# Side-chain changes in a minibinder against a bacterial CBS domain protein

A loop phenylalanine, with a proline beside it, marks the site on the target, a bacterial CBS domain containing membrane protein. The binder is a helical minibinder of 74 residues. All structures and binding effects here are computed rather than measured, and may be mistaken.

Target sequence: MIANNQCGIFSSSSVELTKDDILSAMKSISGYIDITPSDFQEIYKIAFRHAIERLSRLVKAEDIMTRDVVSVAQDTLLSETAAIMEAANVSGVPVVDGDNFIMGIISEKDFLEKMGGKKNGSFMGVIAECLSNRGCVAMPIREKSAKDVMTFPVITAQRSNTISELSKMLAEHQINRIPVVDGKGRLVGIVSRGDIVESYCAKVF

Starting binder: PSKEEIVEMLMEEVRELIREIRREAGGRMTEFLNMAERYIDEYDGSQDIDAVIKNLRSNIYLLRQRLEYIRRNR

Predicted structure:
């Protein structure tokens, strides 16, 4: 079975090499190599780290972003927003106005917080609250729209942001997706953690 | 400067940007500006100050983009 996750495990720990991998690589080089397999492995680890660091600085948001962005309007009902998110299999959608300017972002967390009434609520937390009360906690948000529950202000990236910068922004703000905007603030794309991971796979291999 | 002083400086910049956009927008972007203003009006010091600083900087960034757009499309 070919593991699709091989590309997704790039980290500062790097890919582990076996002695057989090292020896096979050394045998593939024409000419004489006057270094040990251990030295060869060290050189490879350093070179690989340099390649990853270079990629982190050269690859930009515009190179990896999803351009066909699933978004909602500020007046879209939350029921419609949830259906759109389910149909597109996304955990967050940008909210835009009529001129495609970014207004905010709605995540699954935003829904859970409004339904359960507590920060960082979970799905099972909402279920527990519903079962404990005599009514569904979702009733208060049935008539609300995207603008009523979206995260504002929204953290955005520019086309020119590097994947190193994007990774940092996602971690610092504890978010999984970041909208990409043009110089006017109009939505032009979205980058997920998965997009960053896949970019390393596509560029390294 | 202290983090509280940074917050006050950023909030004043947000207020100034909102006033400037309102002068120039001719009634456009009212909902966006109201949301930006509400964010700073709701600050009472109980919030996570590092998160507030980050959000205020994002607010300023979005406001500056809108102001630039309005000025280019007069």

The phenylalanine and proline are target Phe152 and Pro153, which the binder's second helix covers with Phe32, Met35, Ala36 and Tyr39. The third helix runs from target His173, past Pro153 and Gln158, to Phe101 and Lys184. Each design is made from, and compared with, the current lead, initially the starting binder.

## E31Q+A36R

With E31Q+A36R, modelled binding drops sharply. In the lead, binder Glu31 only grazes the target while Ala36 rests on target Phe152; the variant has no reliable placement. Arginine may be too bulky for the alanine's space, but the two changes are not separated.

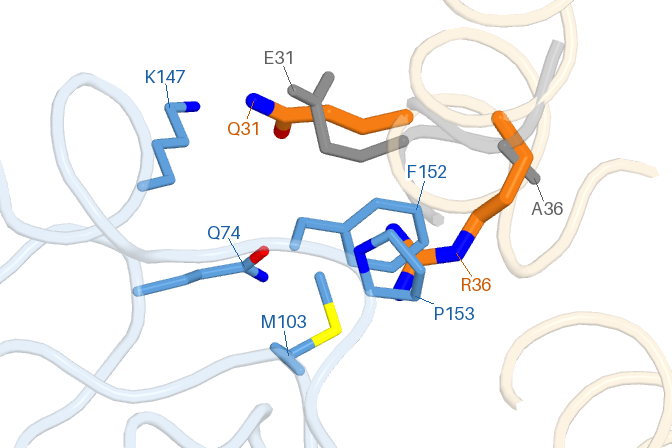
E31Q+A36R overlaid on the earlier pose near target Lys147 and Phe152, with old side chains gray, new ones orange and target residues blue. Dashes in these pictures mark polar contacts in a single prediction; some don't hold up in repeat predictions, and the text doesn't count them.

## R66V

With R66V, affinity will probably decrease greatly. Binder Arg66 lies against target Phe101 and hydrogen bonds to the Ile102 backbone. Valine is short and has no side-chain donor, which may explain why no dependable complex emerges.

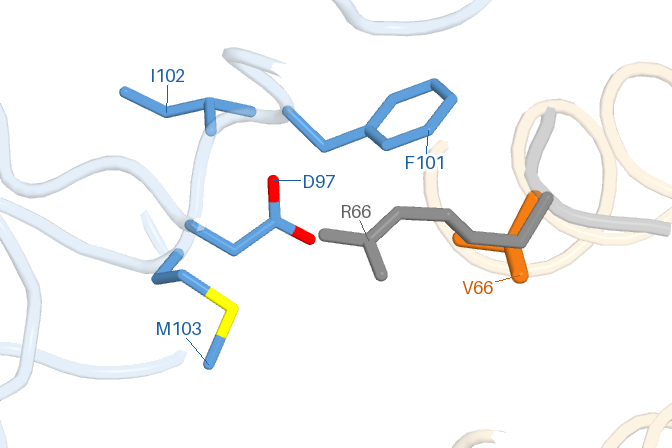
R66V overlaid on the earlier pose, beside target Asp97, Phe101 and Ile102.

## R66L

R66L gives a worse predicted binder. Its position on the target is uncertain. Leucine offers more nonpolar surface than valine, yet hydrophobicity alone apparently cannot replace arginine's reach and hydrogen bonding.

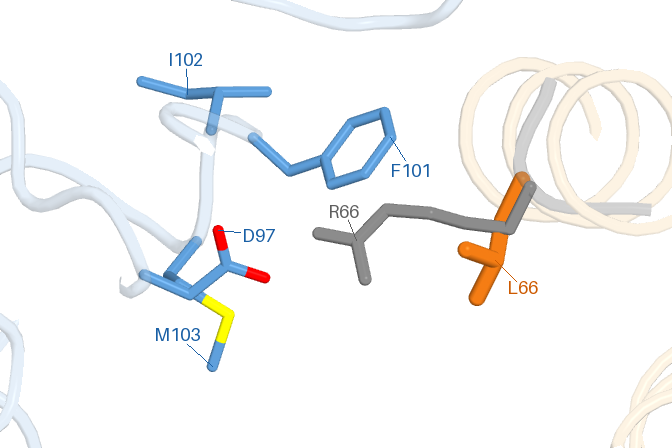
R66L overlaid on the earlier pose, near target Phe101, Ile102 and Met103.

## K54H

For K54H, predicted affinity falls relative to the current lead. Binder Lys54, on the third helix, touches target His173 and hydrogen bonds to the Glu172 backbone. A rigid ring may fit here less easily than a flexible chain, though the variant cannot be placed well enough to tell.

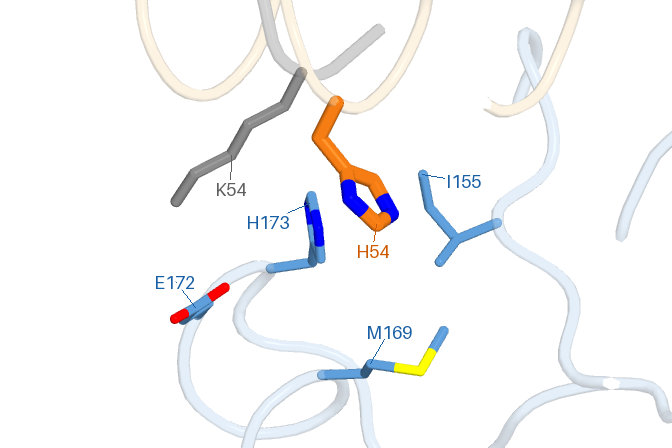
K54H with target Ile155, Glu172 and His173.

## R64K+R72Q

The R64K+R72Q variant looks like a better binder in the model, and becomes the current lead. Neither third-helix arginine has a steady target contact. Lys64 has none either, and Gln72 only brushes target Lys184. Removing a positive charge near that lysine may help, but these sparse contacts do not explain the gain or assign it to either change.

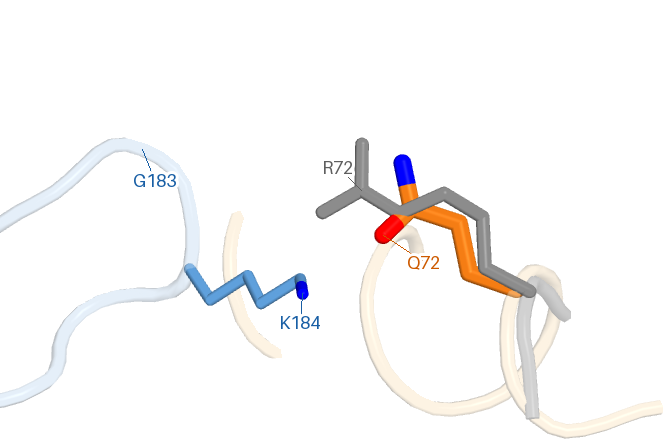
R72Q beside target Gly183 and Lys184.

## K54S

With K54S, modelled binding holds steady. The binder lysine's packing against target His173 gives way to a serine hydrogen bond with the same residue. The exchange appears roughly even, and the lead keeps Lys54.

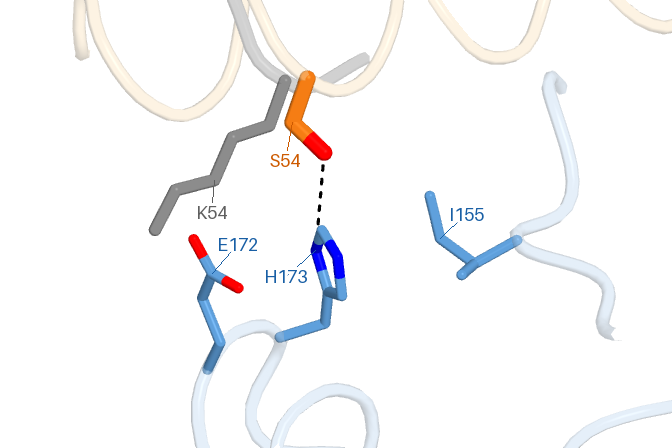
K54S near target Ile155, Glu172 and His173.

## Q65A

With Q65A, affinity is expected to increase, and the change is carried forward. Binder Gln65 hydrogen bonds to the target Asp182 backbone and leans on Lys184. Alanine retains only the Lys184 contact, while binder Leu62 newly meets target Ile102. The small, helix-favoring side chain may let the third helix settle better, outweighing the lost bond.

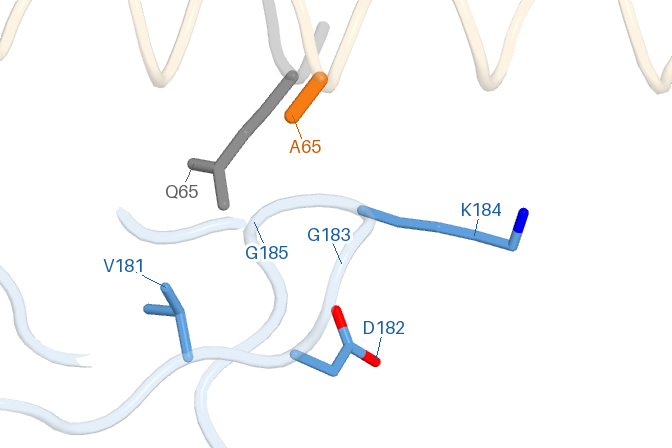
Q65A beside target Asp182, Gly183 and Lys184.

## Y61W

Y61W yields a better predicted binder and the new lead. Binder Tyr61 both touches and hydrogen bonds to target Gln158. Tryptophan gives up the bond but spreads across Gln158, Val181 and Gly183. Its broad ring plausibly suits a surface where glycine leaves the backbone accessible.

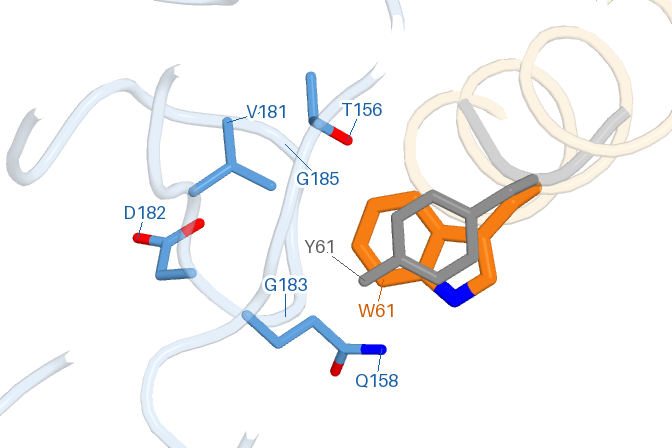
Y61W with target Gln158, Val181 and Gly183.

## M35F+R66L

For M35F+R66L, computed affinity falls steeply. In the lead, binder Met35 sits against target Met150 and Phe152, and Arg66 now adds a salt bridge with target Asp97 to its earlier contacts. The variant has no well-defined bound arrangement. R66L is unfavorable alone in the starting binder, but M35F may contribute too.

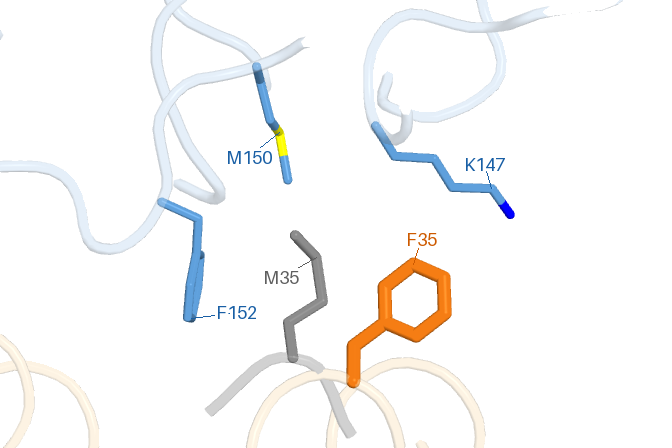
M35F overlaid on the earlier pose, near target Lys147, Met150 and Phe152.

## A65G+R66H

The A65G+R66H variant is predicted to be a worse binder than the current lead. Gly65 only skims target Gly183 and Lys184, while His66 keeps target Phe101 but loses the bonds to Asp97 and Ile102. Binder Glu68 gains contact with target Lys184, but Ala36 leaves target Phe152 and Tyr69 loses its hydrogen bond to target Arg186. Both lost polar bonds and glycine's low helix propensity could matter.

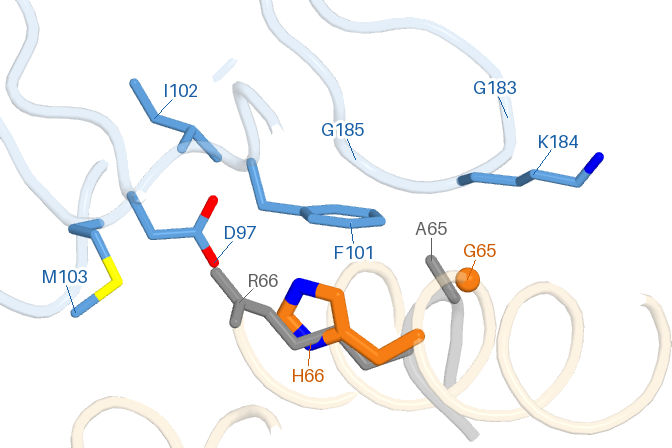
A65G+R66H with target Asp97, Phe101, Ile102 and Lys184.

## M35F+W61F

With M35F+W61F, modelled binding drops markedly. Phe35 keeps the methionine's partners and adds target Lys147, whereas Phe61 retains only target Val181. Binder Met29 also parts from target Phe101, and Tyr69 from target Arg186. Reduced coverage at 61 or awkward bulk at 35 could be responsible; neither is tested alone.

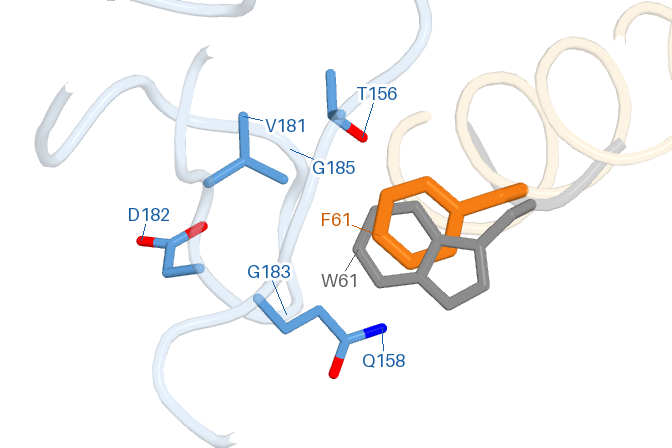
W61F near target Gln158, Val181 and Gly183.

## F32V

With F32V, affinity is expected to decrease substantially. Binder Phe32 spans target Met103 and Phe152, but valine reaches only Met103. Elsewhere, binder Met29, Lys54 and Ser58 lose their respective interactions with target Phe101, His173 and Val154, while binder Tyr39, Asn59 and Tyr69 find new ones. Such widespread rearrangement suggests that the ring helps seat the whole binder.

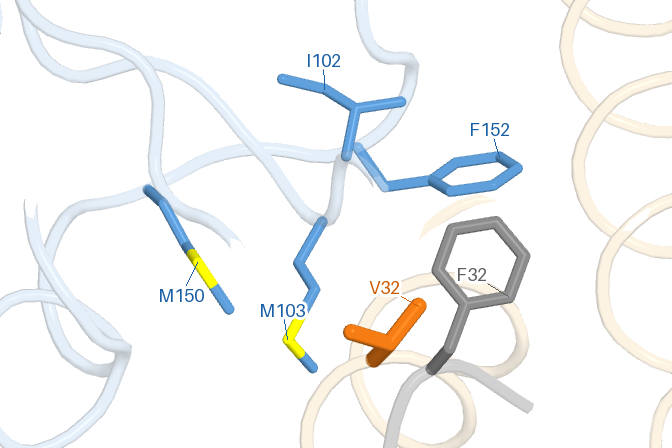
F32V with target Met103, Met150 and Phe152.

## Y39L

Y39L makes a far worse predicted binder. Binder Tyr39 lies against target Pro153, and the leucine variant cannot be positioned with confidence. Aromatic faces pair well with proline rings, an interaction that leucine probably cannot match.

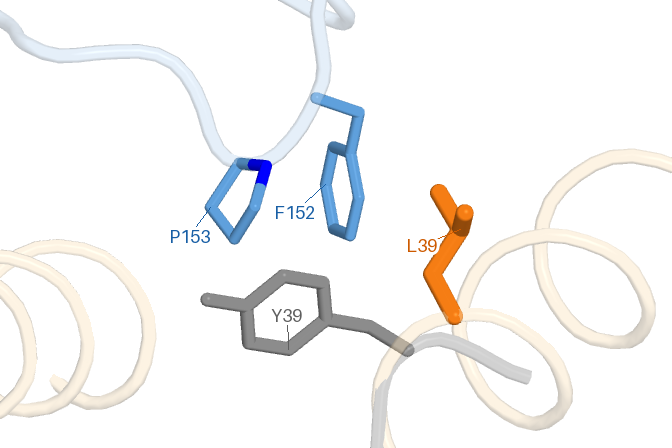
Y39L beside target Phe152 and Pro153.

## K54S with Trp61 and Ala65 present

For K54S on the current lead, predicted affinity rises, and serine is kept. Old and new side chains both rest against target His173, so the contacts leave the gain unexplained. The same change is neutral before Q65A and Y61W, suggesting that its effect depends on how the rest of the helix sits.

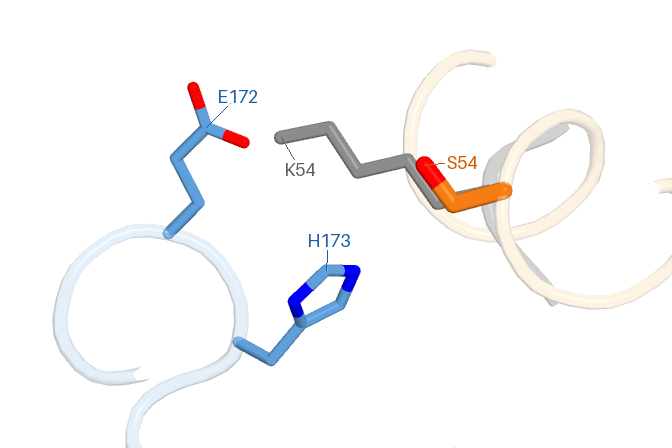
K54S beside target Glu172 and His173.

## R66P

The R66P variant looks like a much worse binder in the model. The lead's Arg66 pairs with target Asp97 and lies along Phe101, whereas the variant finds no convincing placement. Proline cannot form the salt bridge and probably also distorts the third helix.

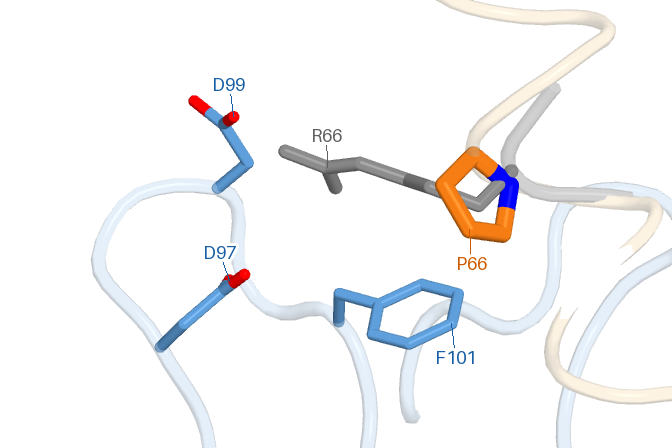
R66P overlaid on the earlier pose, near target Asp97, Asp99 and Phe101.

## Q72D

With Q72D, computed binding stays about level. Binder Gln72 by now hydrogen bonds to target Lys184, and aspartate makes a salt bridge instead. The cost of shedding water may offset the added attraction. The lead retains Gln72.

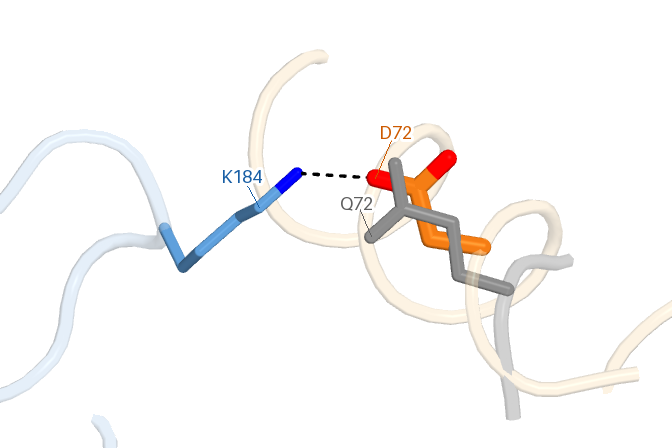
Q72D beside target Lys184.

## K64R

With K64R, affinity is expected to stay put, and Lys64 remains. Neither side chain contacts the target steadily, although binder Met29 loses touch with target Phe101. This neutral reversal hints that R72Q supplies the earlier paired gain, though the surrounding sequence has since changed.

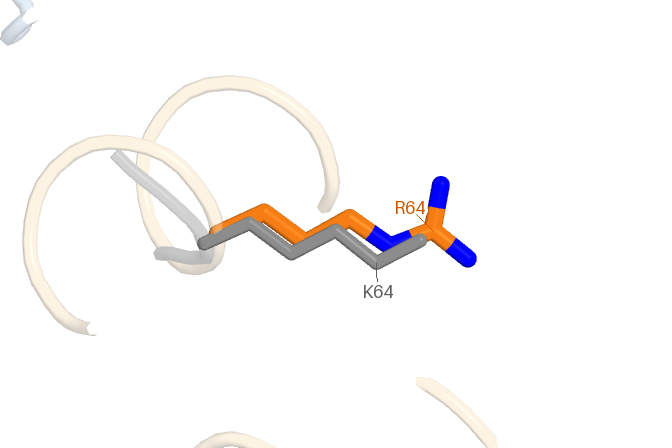
K64R, with no target residue close enough to be drawn.

## W61H

W61H produces a much worse predicted binder. Binder Trp61 covers target Gln158, Val181, Gly183 and Gly185, while histidine makes only glancing contact with target Thr156 and Gln158. The smaller, more polar ring seems unable to cover this patch.

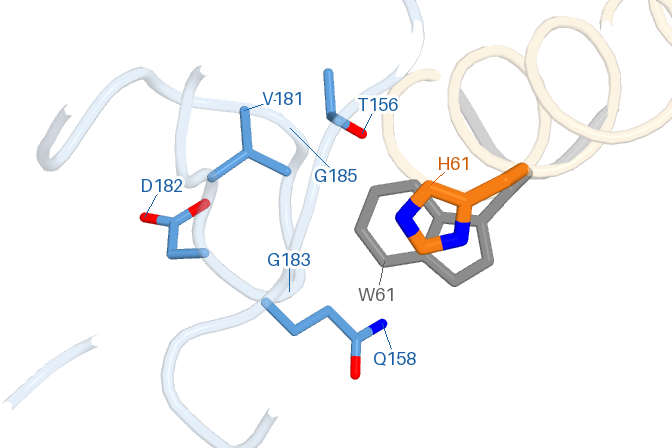
W61H with target Thr156, Gln158, Val181 and Gly183.

## The final design and what the target favors

The best design carries K54S+Y61W+R64K+Q65A+R72Q. It is predicted to bind far better than the starting binder, with a confidently modelled interface.

Final binder: PSKEEIVEMLMEEVRELIREIRREAGGRMTEFLNMAERYIDEYDGSQDIDAVISNLRSNIWLLKARLEYIRQNR

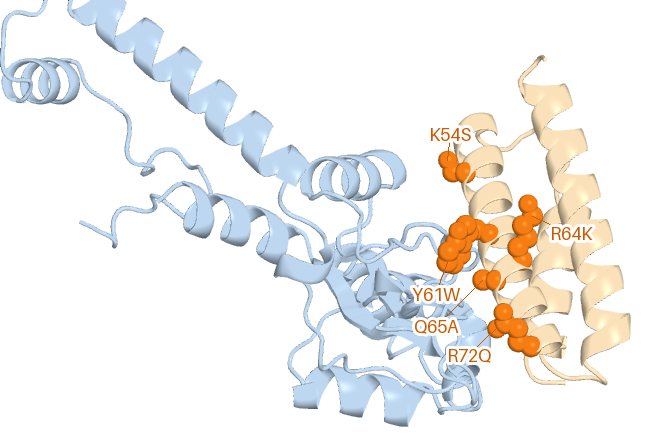
The whole final complex, with the target pale blue, the binder pale orange and side chains that differ from the start as orange spheres.

The predictions favor aromatic binder residues at three places: Phe32 across target Met103 and Phe152, Tyr39 against target Pro153, and a broad Trp61 over target Gln158, Val181 and the nearby glycines. They also favor a long, positive Arg66, which reaches target Asp97 while lying on Phe101. Binder Met35 and Ala36 complete the cover of target Phe152, though their replacements appear only in paired changes.

Small side chains suit binder position 65, as alanine, and position 54, as serine in the final context. Glutamine and aspartate serve about equally at 72, facing target Lys184, and position 64 accepts lysine or arginine. The predictions argue against valine at 32, leucine at 39, histidine at 54 or 61, and valine, leucine or proline at 66. An added hydrogen bond or salt bridge does not by itself mean better predicted binding: Q65A and Y61W each give up a hydrogen bond, gain packing and come out ahead.